Target, a site-specific DNA-methyltransferase (adenine-specific): MTIQSYADFLKTDLGQWLDERLPQKPDGKPDIEREQSDVVHDLLAHLAEQMIEMNKQKPALVKGFLGWLEAEILKGSVEVQKNKTKIKAFHEADFEALLEILKKNKVVPSPCPSRIRAAIQKEFNAAMEKLNPLKAQIAATDRLIDLVVYRLYGLTEREVTVVEGNEEEKRRIIS

Starting design, a 63-residue minibinder: MDERKKIIIKIMSLRRKLRNSSGDNEELAKQLMKELEKLLEFDPYPIIYIYLIYYIIIKIYLQ

This is the structural model for those sequences.
Amino acid sequence: MTIQSYADFLKTDLGQWLDERLPQKPDGKPDIEREQSDVVHDLLAHLAEQMIEMNKQKPALVKGFLGWLEAEILKGSVEVQKNKTKIKAFHEADFEALLEILKKNKVVPSPCPSRIRAAIQKEFNAAMEKLNPLKAQIAATDRLIDLVVYRLYGLTEREVTVVEGNEEEKRRIIS
Amino acid sequence: MDERKKIIIKIMSLRRKLRNSSGDNEELAKQLMKELEKLLEFDPYPIIYIYLIYYIIIKIYLQ
């Protein structure tokens, strides 16, 4: 996943759109009389609504797979399983990682019969086909919110570096 | 640096720490709430405040 820099973002069509609504005087300070920050806040509200909806959808998809796994493989709640945290986070690893946990927990045979392996893989792949694009969209929208907020409040590139955790740059800005 | 900008820098730094945290999120959330309350005194458009509250709820209670 490629994370867009603030400098590169400011050169995009959206960055230019923000510049038109958040004009600056020649000294770099906001031109309050020409400013249309309410429109930028409306954009942020829209992005926030999208984030809330996506963050409802993600747990629903995770519970969908886990519900299938509980009914068909575990024959019981994931909550009583050894390594339950890793099982619940199946979507952060690959299928083989999940299968190894299930073997270690003795909820599938070792070696796992091809029929059982294929059933789990089918459901895992179906879940990931929806979860992977959703996770990418969440990350992209979250990054976009950051960038719009930075520009809305007129952060310089150095100040964004402070926000984003560059400790050496923090010292230079503060001093 | 104007006081509003200092508050936003702190808010956005805390937001990023909360996004990346796998540990104790409660203290970060408390600090973020404090900064959001300060921002409300300066920002006439509370929509970002509402979003940041929901973001905290999502990170702490819905993961």
């Amino acid at each position: 996943m490629t994370i867009q820099s603030y400098a590169d973002f400011l050169k995009t069509d959206l960055g230019q759109w923000l510049d038109e609504r958040l004009p600056q005087k020649p000294d770099g300070k906001p031109d309050i009389e020409r400013e249309q920050s309410d429109v930028v806040h409306d954009l942020l509200a829209h992005l926030a609504e999208q984030m809330i909806e996506m963050n409802k959808q993600k747990p629903a998809l995770v519970k969908g797979f886990l519900g299938w796994l509980e009914a068909e493989i575990l024959k019981g709640s994931v909550e009583v399983q050894k390594n339950k945290t890793k099982i619940k986070a199946f979507h952060e690893a690959d299928f083989e990682a999940l299968l190894e946990i299930l073997k270690k927990n003795k909820v599938v045979p070792s070696p796992c019969p091809s029929r059982i392996r294929a059933a789990i893989q089918k459901e895992f792949n179906a879940a990931m086909e929806k979860l992977n694009p959703l996770k990418a969209q969440i990350a992209a929208t979250d990054r976009l919110i950051d960038l719009v907020v930075y520009r809305l409040y007129g952060l310089t590139e150095r100040e964004v570096t402070v926000v984003e955790g560059n400790e050496e740059e923090k010292r230079r800005i503060i001093s | 640096m104007d006081e509003r900008k200092k508050i936003i820098i702190k808010i956005m730094s805390l937001r990023r720490k909360l996004r990346n945290s796998s540990g104790d999120n409660e203290e970060l959330a408390k600090q973020l709430m404090k900064e959001l309350e300060k921002l409300l005194e300066f920002d006439p458009y509370p929509i970002i405040y509402i979003y940041l509250i929901y973001y905290i709820i999502i990170k702490i209670y819905l993961q």

The target site is mostly helical. One stretch offers H41, L44, A45, A48, M51 and I52. Another places I145, V149, Y150, Y153 and V163 among the acidic D142, D146 and E159, with a loop at G154 and L155. The binder meets this surface mainly through helices 1 and 3 and the loop before helix 3.

All structures here are computed, and the binding outcomes estimated from them have not been tested by experiment. Below, residues belong to the binder unless marked as the target's.

## Candidate 1

Q: How does R4K+D43E+Y45F compare with the starting design?

A: It is predicted to bind about equally well, so the start is kept. Each replacement preserves similar chemistry: K4 still lies against target Y153, E43 still hydrogen-bonds to it, and F45 keeps a ring against target H41.

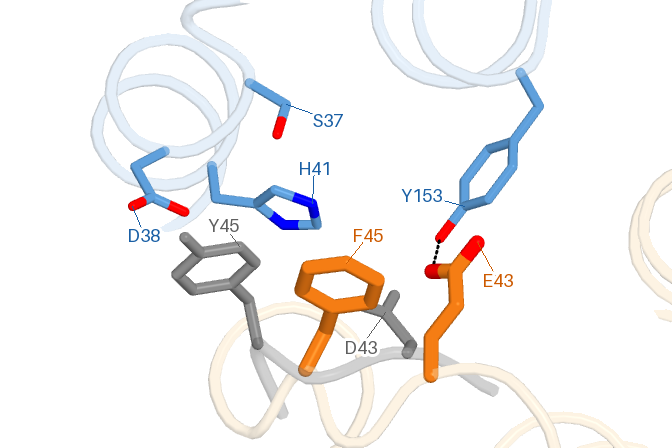
Y45F and D43E near target H41 and Y153, with old side chains gray, new ones orange and target residues blue. Throughout, dashed lines are the polar contacts of just the one model drawn; the text counts only contacts that most of the models share.

## Candidate 2

Q: What does R4Q+R16P+R19H do in helix 1?

A: The result is expected to be a much weaker binder. Q4 still touches target Y153, but P16 and H19 lose the arginines' salt bridges to the target's D142/D146 patch, and the binder shifts. Lost charge pairing and proline's tendency to break helices are both plausible causes.

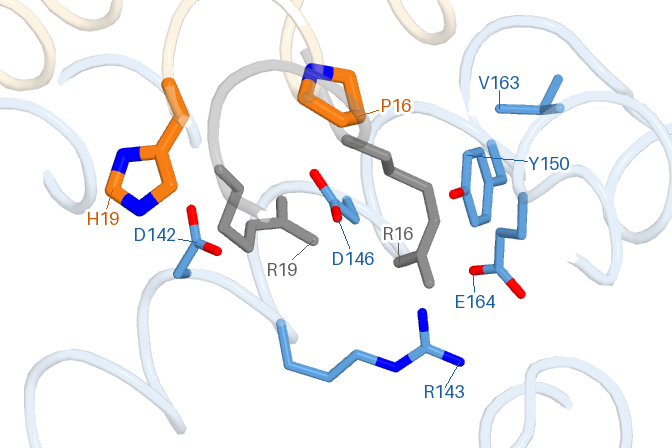
R16P and R19H beside target D142, D146, V163 and E164.

## Candidate 3

Q: How does the design respond to R4F+Y51L+I58H?

A: It is predicted to bind worse. L51 loses the tyrosine's contacts with target A48, M51 and I145, while H58 lets go of target I52 and N55. F4 stays against target Y153, though D43 loses its hydrogen bond there. Reduced nonpolar packing along helix 3 probably contributes.

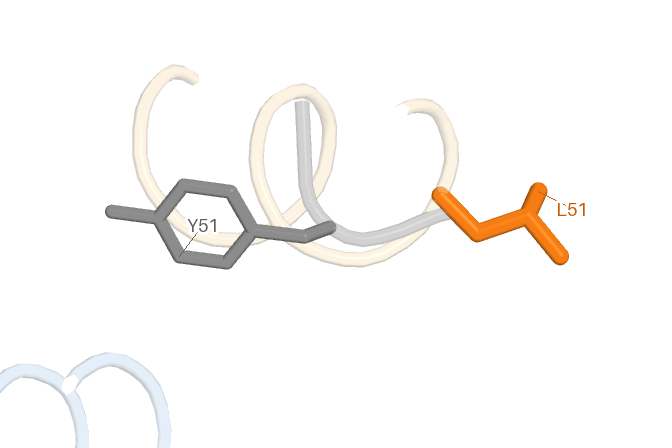
Y51L, with the old binder laid onto the new pose.

## Candidate 4

Q: What follows from M12S+R15L+Y45K?

A: Much worse binding is predicted. M12 nestles among target D146, V149, Y150 and V163, of which the small serine reaches only V163. Uncharged L15 cannot form the salt bridges to target D142 and D146, and K45 gives up the ring contact with target H41. Any of these losses could matter.

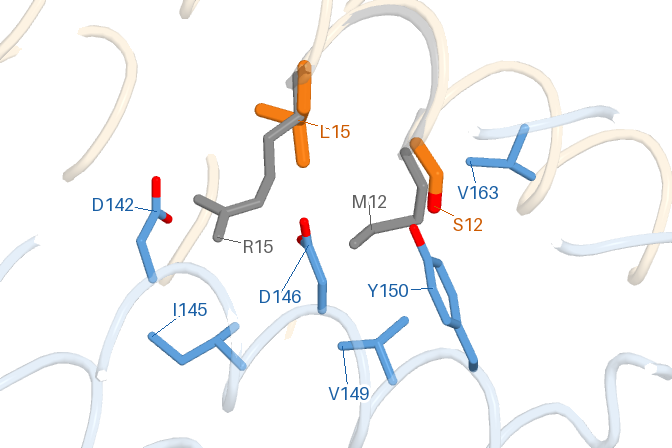
M12S and R15L with target D142, D146, V149, Y150 and V163.

## Candidate 5

Q: Where does R19E+L39F+Y51F leave the design?

A: It is expected to be a weaker binder. E19 puts a negative charge near target D142, where arginine made a salt bridge. F51 loses the tyrosine's packing despite keeping its ring. Together these apparently outweigh any benefit from F39, in helix 2, settling against target Y153.

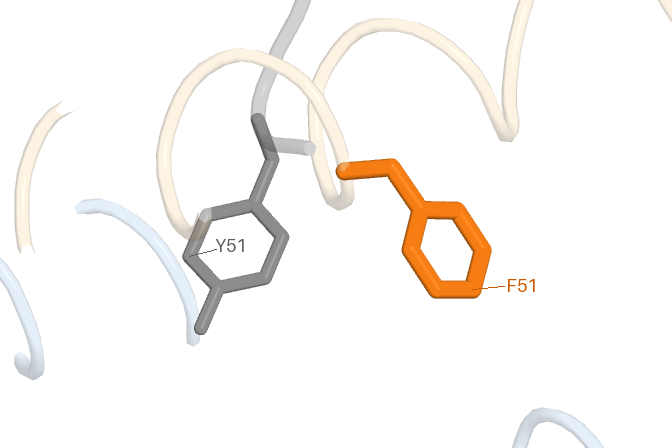
Y51F, with the earlier binder superimposed on the new pose.

## Candidate 6

Q: What is the effect of Y49F alone?

A: Predicted binding is essentially unchanged, and the replacement is not kept. Neither ring at this helix 3 position makes lasting contact with the target, so the hydroxyl seems to have little to do at the interface.

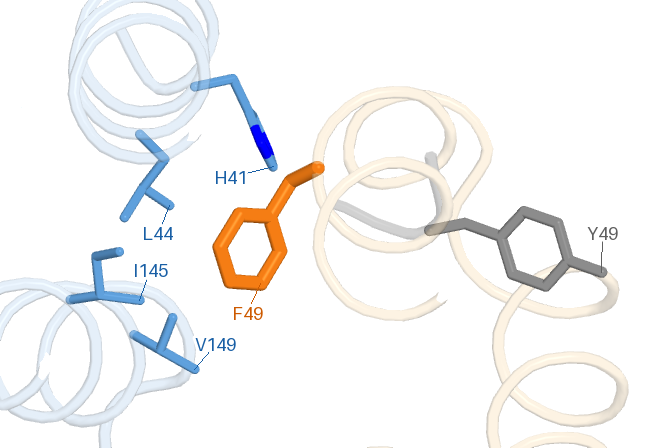
Y49F near target H41, L44, I145 and V149, with the old binder overlaid on the new pose.

## Candidate 7

Q: And Y55H, further along helix 3?

A: It is expected to bind about as well as the start, which remains the best design so far. Y55 only grazes target D142 and H55 has no consistent partner, so there is probably little to lose.

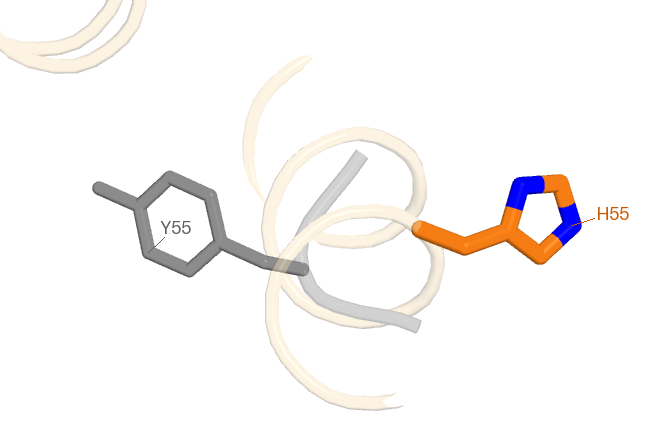
Y55H, with the old binder placed on the new pose.

## Candidate 8

Q: How does K5Y, early in helix 1, fare?

A: It is predicted to bind far worse. K5 hydrogen-bonds to the backbone of target G154 and forms a salt bridge with target E159. Tyrosine rests against that glutamate but makes neither bond, and the binder moves, with M1 and I9 losing their contacts to it. This single replacement suggests that lysine's charged tip anchors this end of the helix.

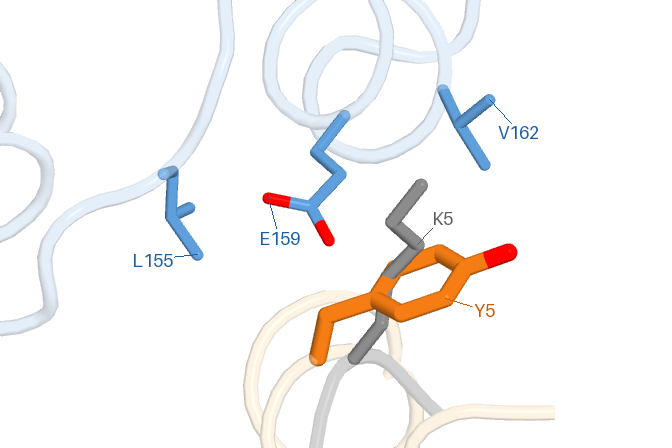
K5Y near target L155, E159 and V162, with the old binder overlaid on the new pose.

## Candidate 9

Q: What happens with L52F in helix 3?

A: This is expected to be a stronger binder, and it becomes the best design so far. Leucine has no lasting target contact, whereas the larger phenylalanine just reaches target I145 and V149. The packing of I48 shifts toward target L44, and R16 loses its salt bridge to target D146. Since the ring's own contact is light, the gain may reflect a better fit of the surrounding nonpolar surface.

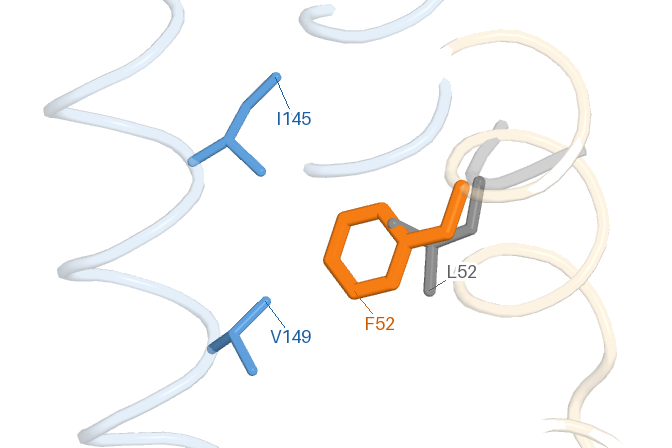
L52F beside target I145 and V149.

## Candidate 10

Q: With L52F carried forward, what does I48G do?

A: Binding is predicted to be worse. In the best design so far, I48 sits against target H41, L44 and Y153, and glycine has no side chain to fill that space. The binder shifts, separating I47 from target A45, and Y51 from target A48 and I145. The isoleucine seems to help seat helix 3, which glycine may also destabilize.

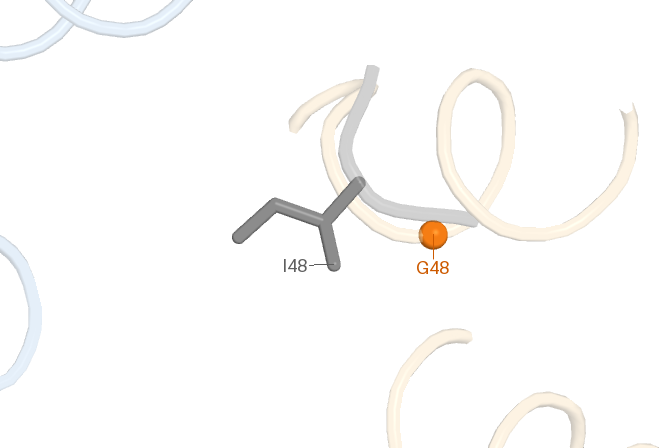
I48G, with the previous binder laid onto the new pose.

## Candidate 11

Q: How does R4K+Y54K+L62I compare with the best design so far?

A: A weaker binder is expected. K4 and K54 keep their respective contacts with target Y153 and I52, while I62 loses a faint touch on target N55 and Y45 leaves target D38. These modest changes do not clearly explain the result, though lysine may cover target I52 less well than a ring does.

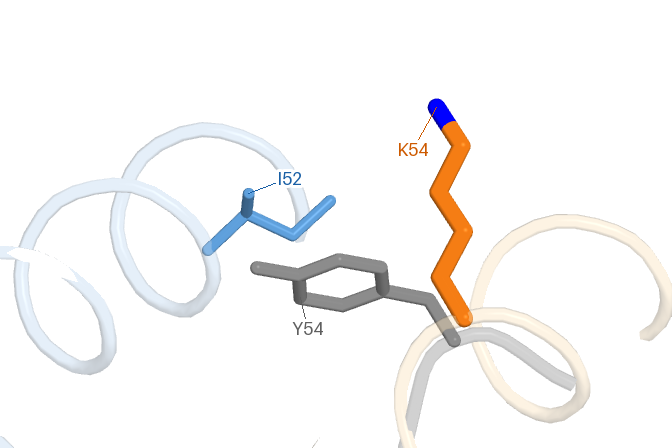
Y54K next to target I52.

## Candidate 12

Q: What comes of K17I+D43W+I58Q?

A: It is predicted to bind much worse. I17 gains contact with target K170, and W43 lies against target H41, L152 and Y153. However, the hydrogen bonds from D43 to target Y153 and from R15 to the backbone of target D142 disappear, and Q58 loses the contact with target N55. The added packing apparently cannot compensate.

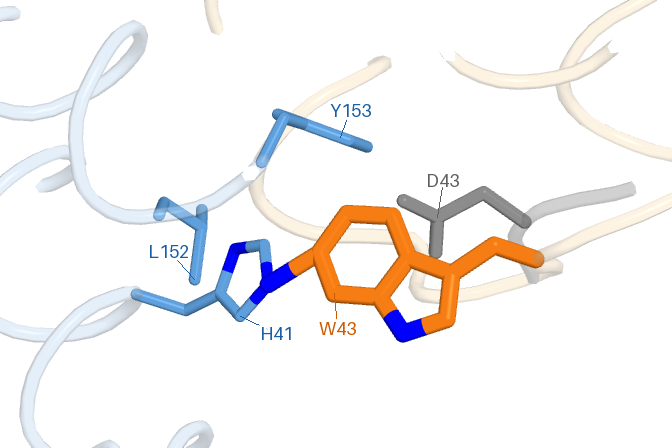
D43W with target H41, L152 and Y153.

## Candidate 13

Q: What does the loop replacement Y45V bring?

A: The candidate is expected to be a weaker binder. Y45 leans on target D38 and H41, and valine holds neither. Since phenylalanine retains the histidine contact in candidate 1, valine probably lacks the necessary reach and flat surface.

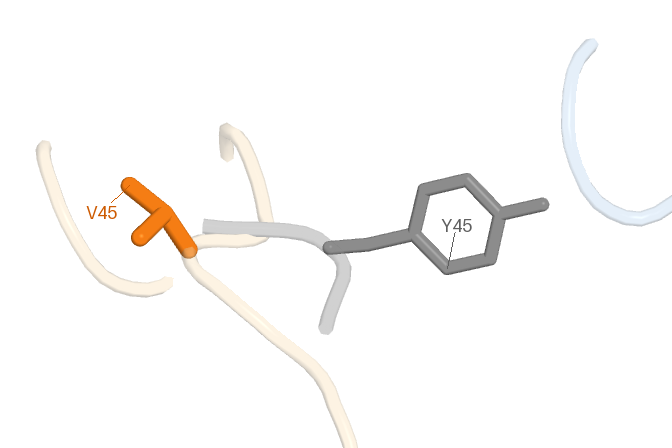
Y45V, with the old binder superimposed on the new pose.

## Candidate 14

Q: How does R4W+I8E+Y51V turn out?

A: Far worse binding is predicted, and the binder cannot be placed reliably, so its new contacts are unknown. Beforehand, R4 touches target Y153, I8 meets target V149 and Y153, and Y51 covers target A48, M51 and I145. Burying a charge at position 8 and shrinking position 51 are plausible problems.

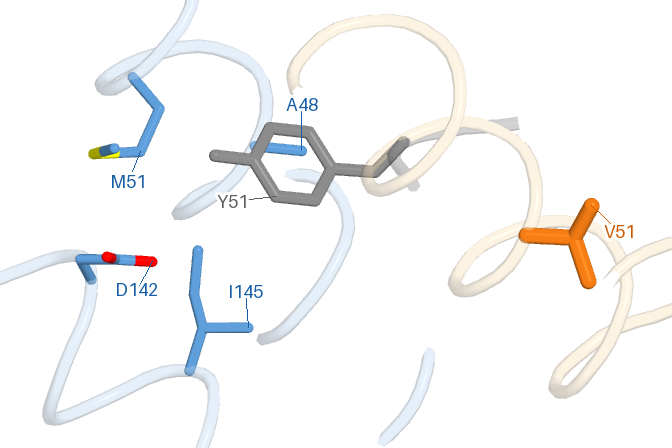
Y51V laid onto the earlier design's pose, near target A48, M51, D142 and I145.

## Candidate 15

Q: What about R15K+Y51K+Y55F?

A: This is expected to be a much weaker binder. K15 keeps the salt bridges to target D142 and D146 but loses arginine's backbone hydrogen bond. K51 retains only target A48, bringing charge to a nonpolar patch, and F55 loses a glancing contact with target D142. Position 51 is a likely contributor, although it is never changed alone.

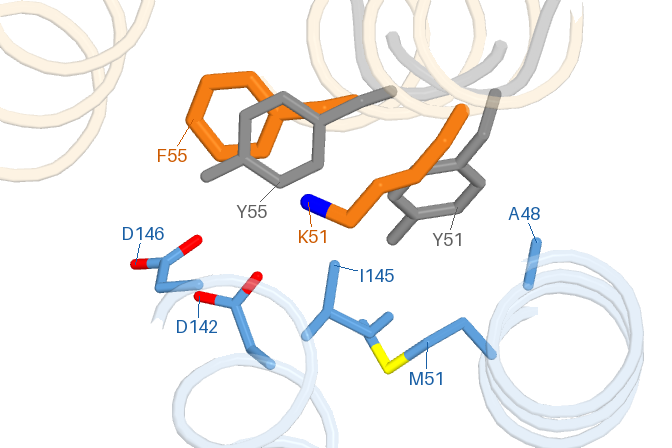
Y51K and Y55F with target A48, M51, D142, I145 and D146.

## Candidate 16

Q: What is the result of S13T+Y55F+L62N?

A: It is predicted to bind better and becomes the best design so far. The new residues explain little directly: T13 only brushes target V163, while F55 and N62 have no lasting target contacts. Elsewhere, R16 gains a hydrogen bond to the backbone of target V163 and leaves the like-charged target R143, F42 meets target Y153, and D43 hydrogen-bonds to target H41. These gains may outweigh R15's lost backbone bond and I48's lost contact with target Y153, but no single replacement can be credited.

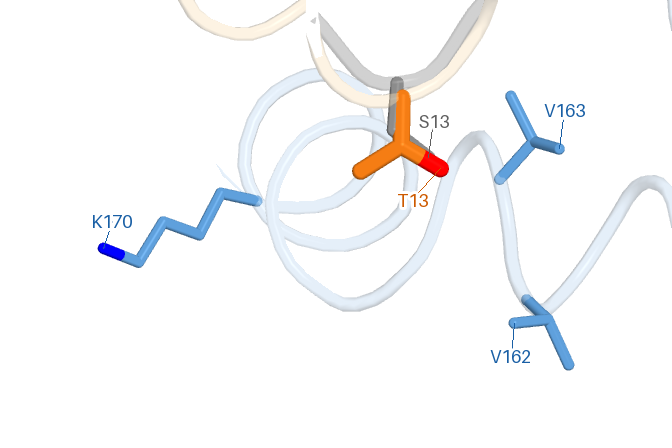
S13T near target V162, V163 and K170.

## Candidate 17

Q: With those replacements also carried forward, how does R15K+Y45Q+Y49F fare?

A: Worse binding is predicted. K15 preserves the salt bridges and F49 still has no firm partner, but Q45 keeps target H41 while losing target D38. The recently gained contacts of F42 and D43 vanish, although Y51 gains a hydrogen bond to target D142. A loosened loop around position 45 would be consistent with the Y45V result.

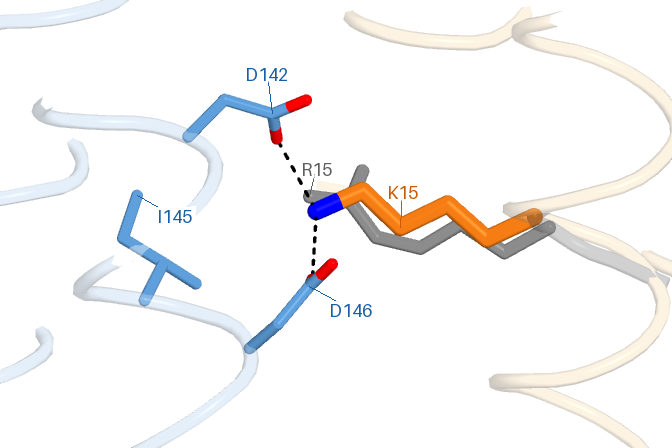
R15K beside target D142, I145 and D146.

## The final design

The best design overall is candidate 16, which carries S13T+L52F+Y55F+L62N and is expected to be a much stronger binder than the start. Its interface is modeled with confidence.

Final sequence: MDERKKIIIKIMTLRRKLRNSSGDNEELAKQLMKELEKLLEFDPYPIIYIYFIYFIIIKIYNQ

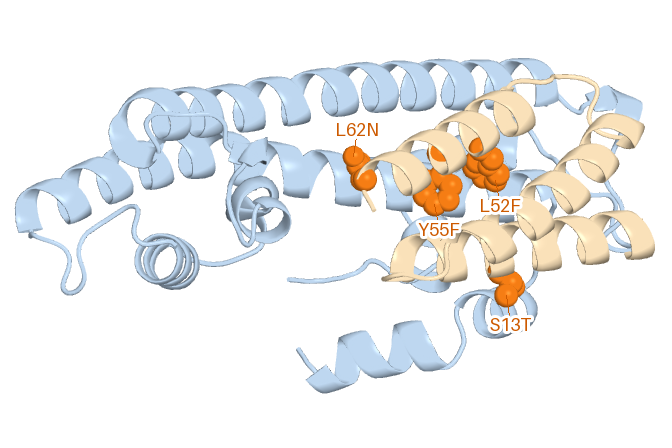
The final complex, with the target pale blue, the binder pale orange and side chains that differ from the start as orange spheres.

## What this target wants

Along helix 1, the predictions favor positive charges flanking a nonpolar center. K5 has the clearest individual support, pairing with target E159 and bonding to the backbone of target G154. R15 and R19 meet target D142 and D146, while R16 bonds to the backbone of target V163. Between these charges, I8, I9 and M12 cover target V149, Y150, Y153, L155 and V163.

In the loop, the models favor a hydrogen-bonding acid at 43 and an aromatic ring at 45. Helix 3 does best with hydrophobic bulk at 47 and 48, tyrosines at 51 and 54, and phenylalanine at 52. Positions 49 and 55 appear tolerant of the ring swaps tried.

The predictions argue against trading away K5's charge or shrinking Y45 or I48. With less certainty, because the replacements come in groups, they also disfavor proline in helix 1, acids at 8 or 19, a small residue at 12, tryptophan at 43 and the substitutes tried for Y51.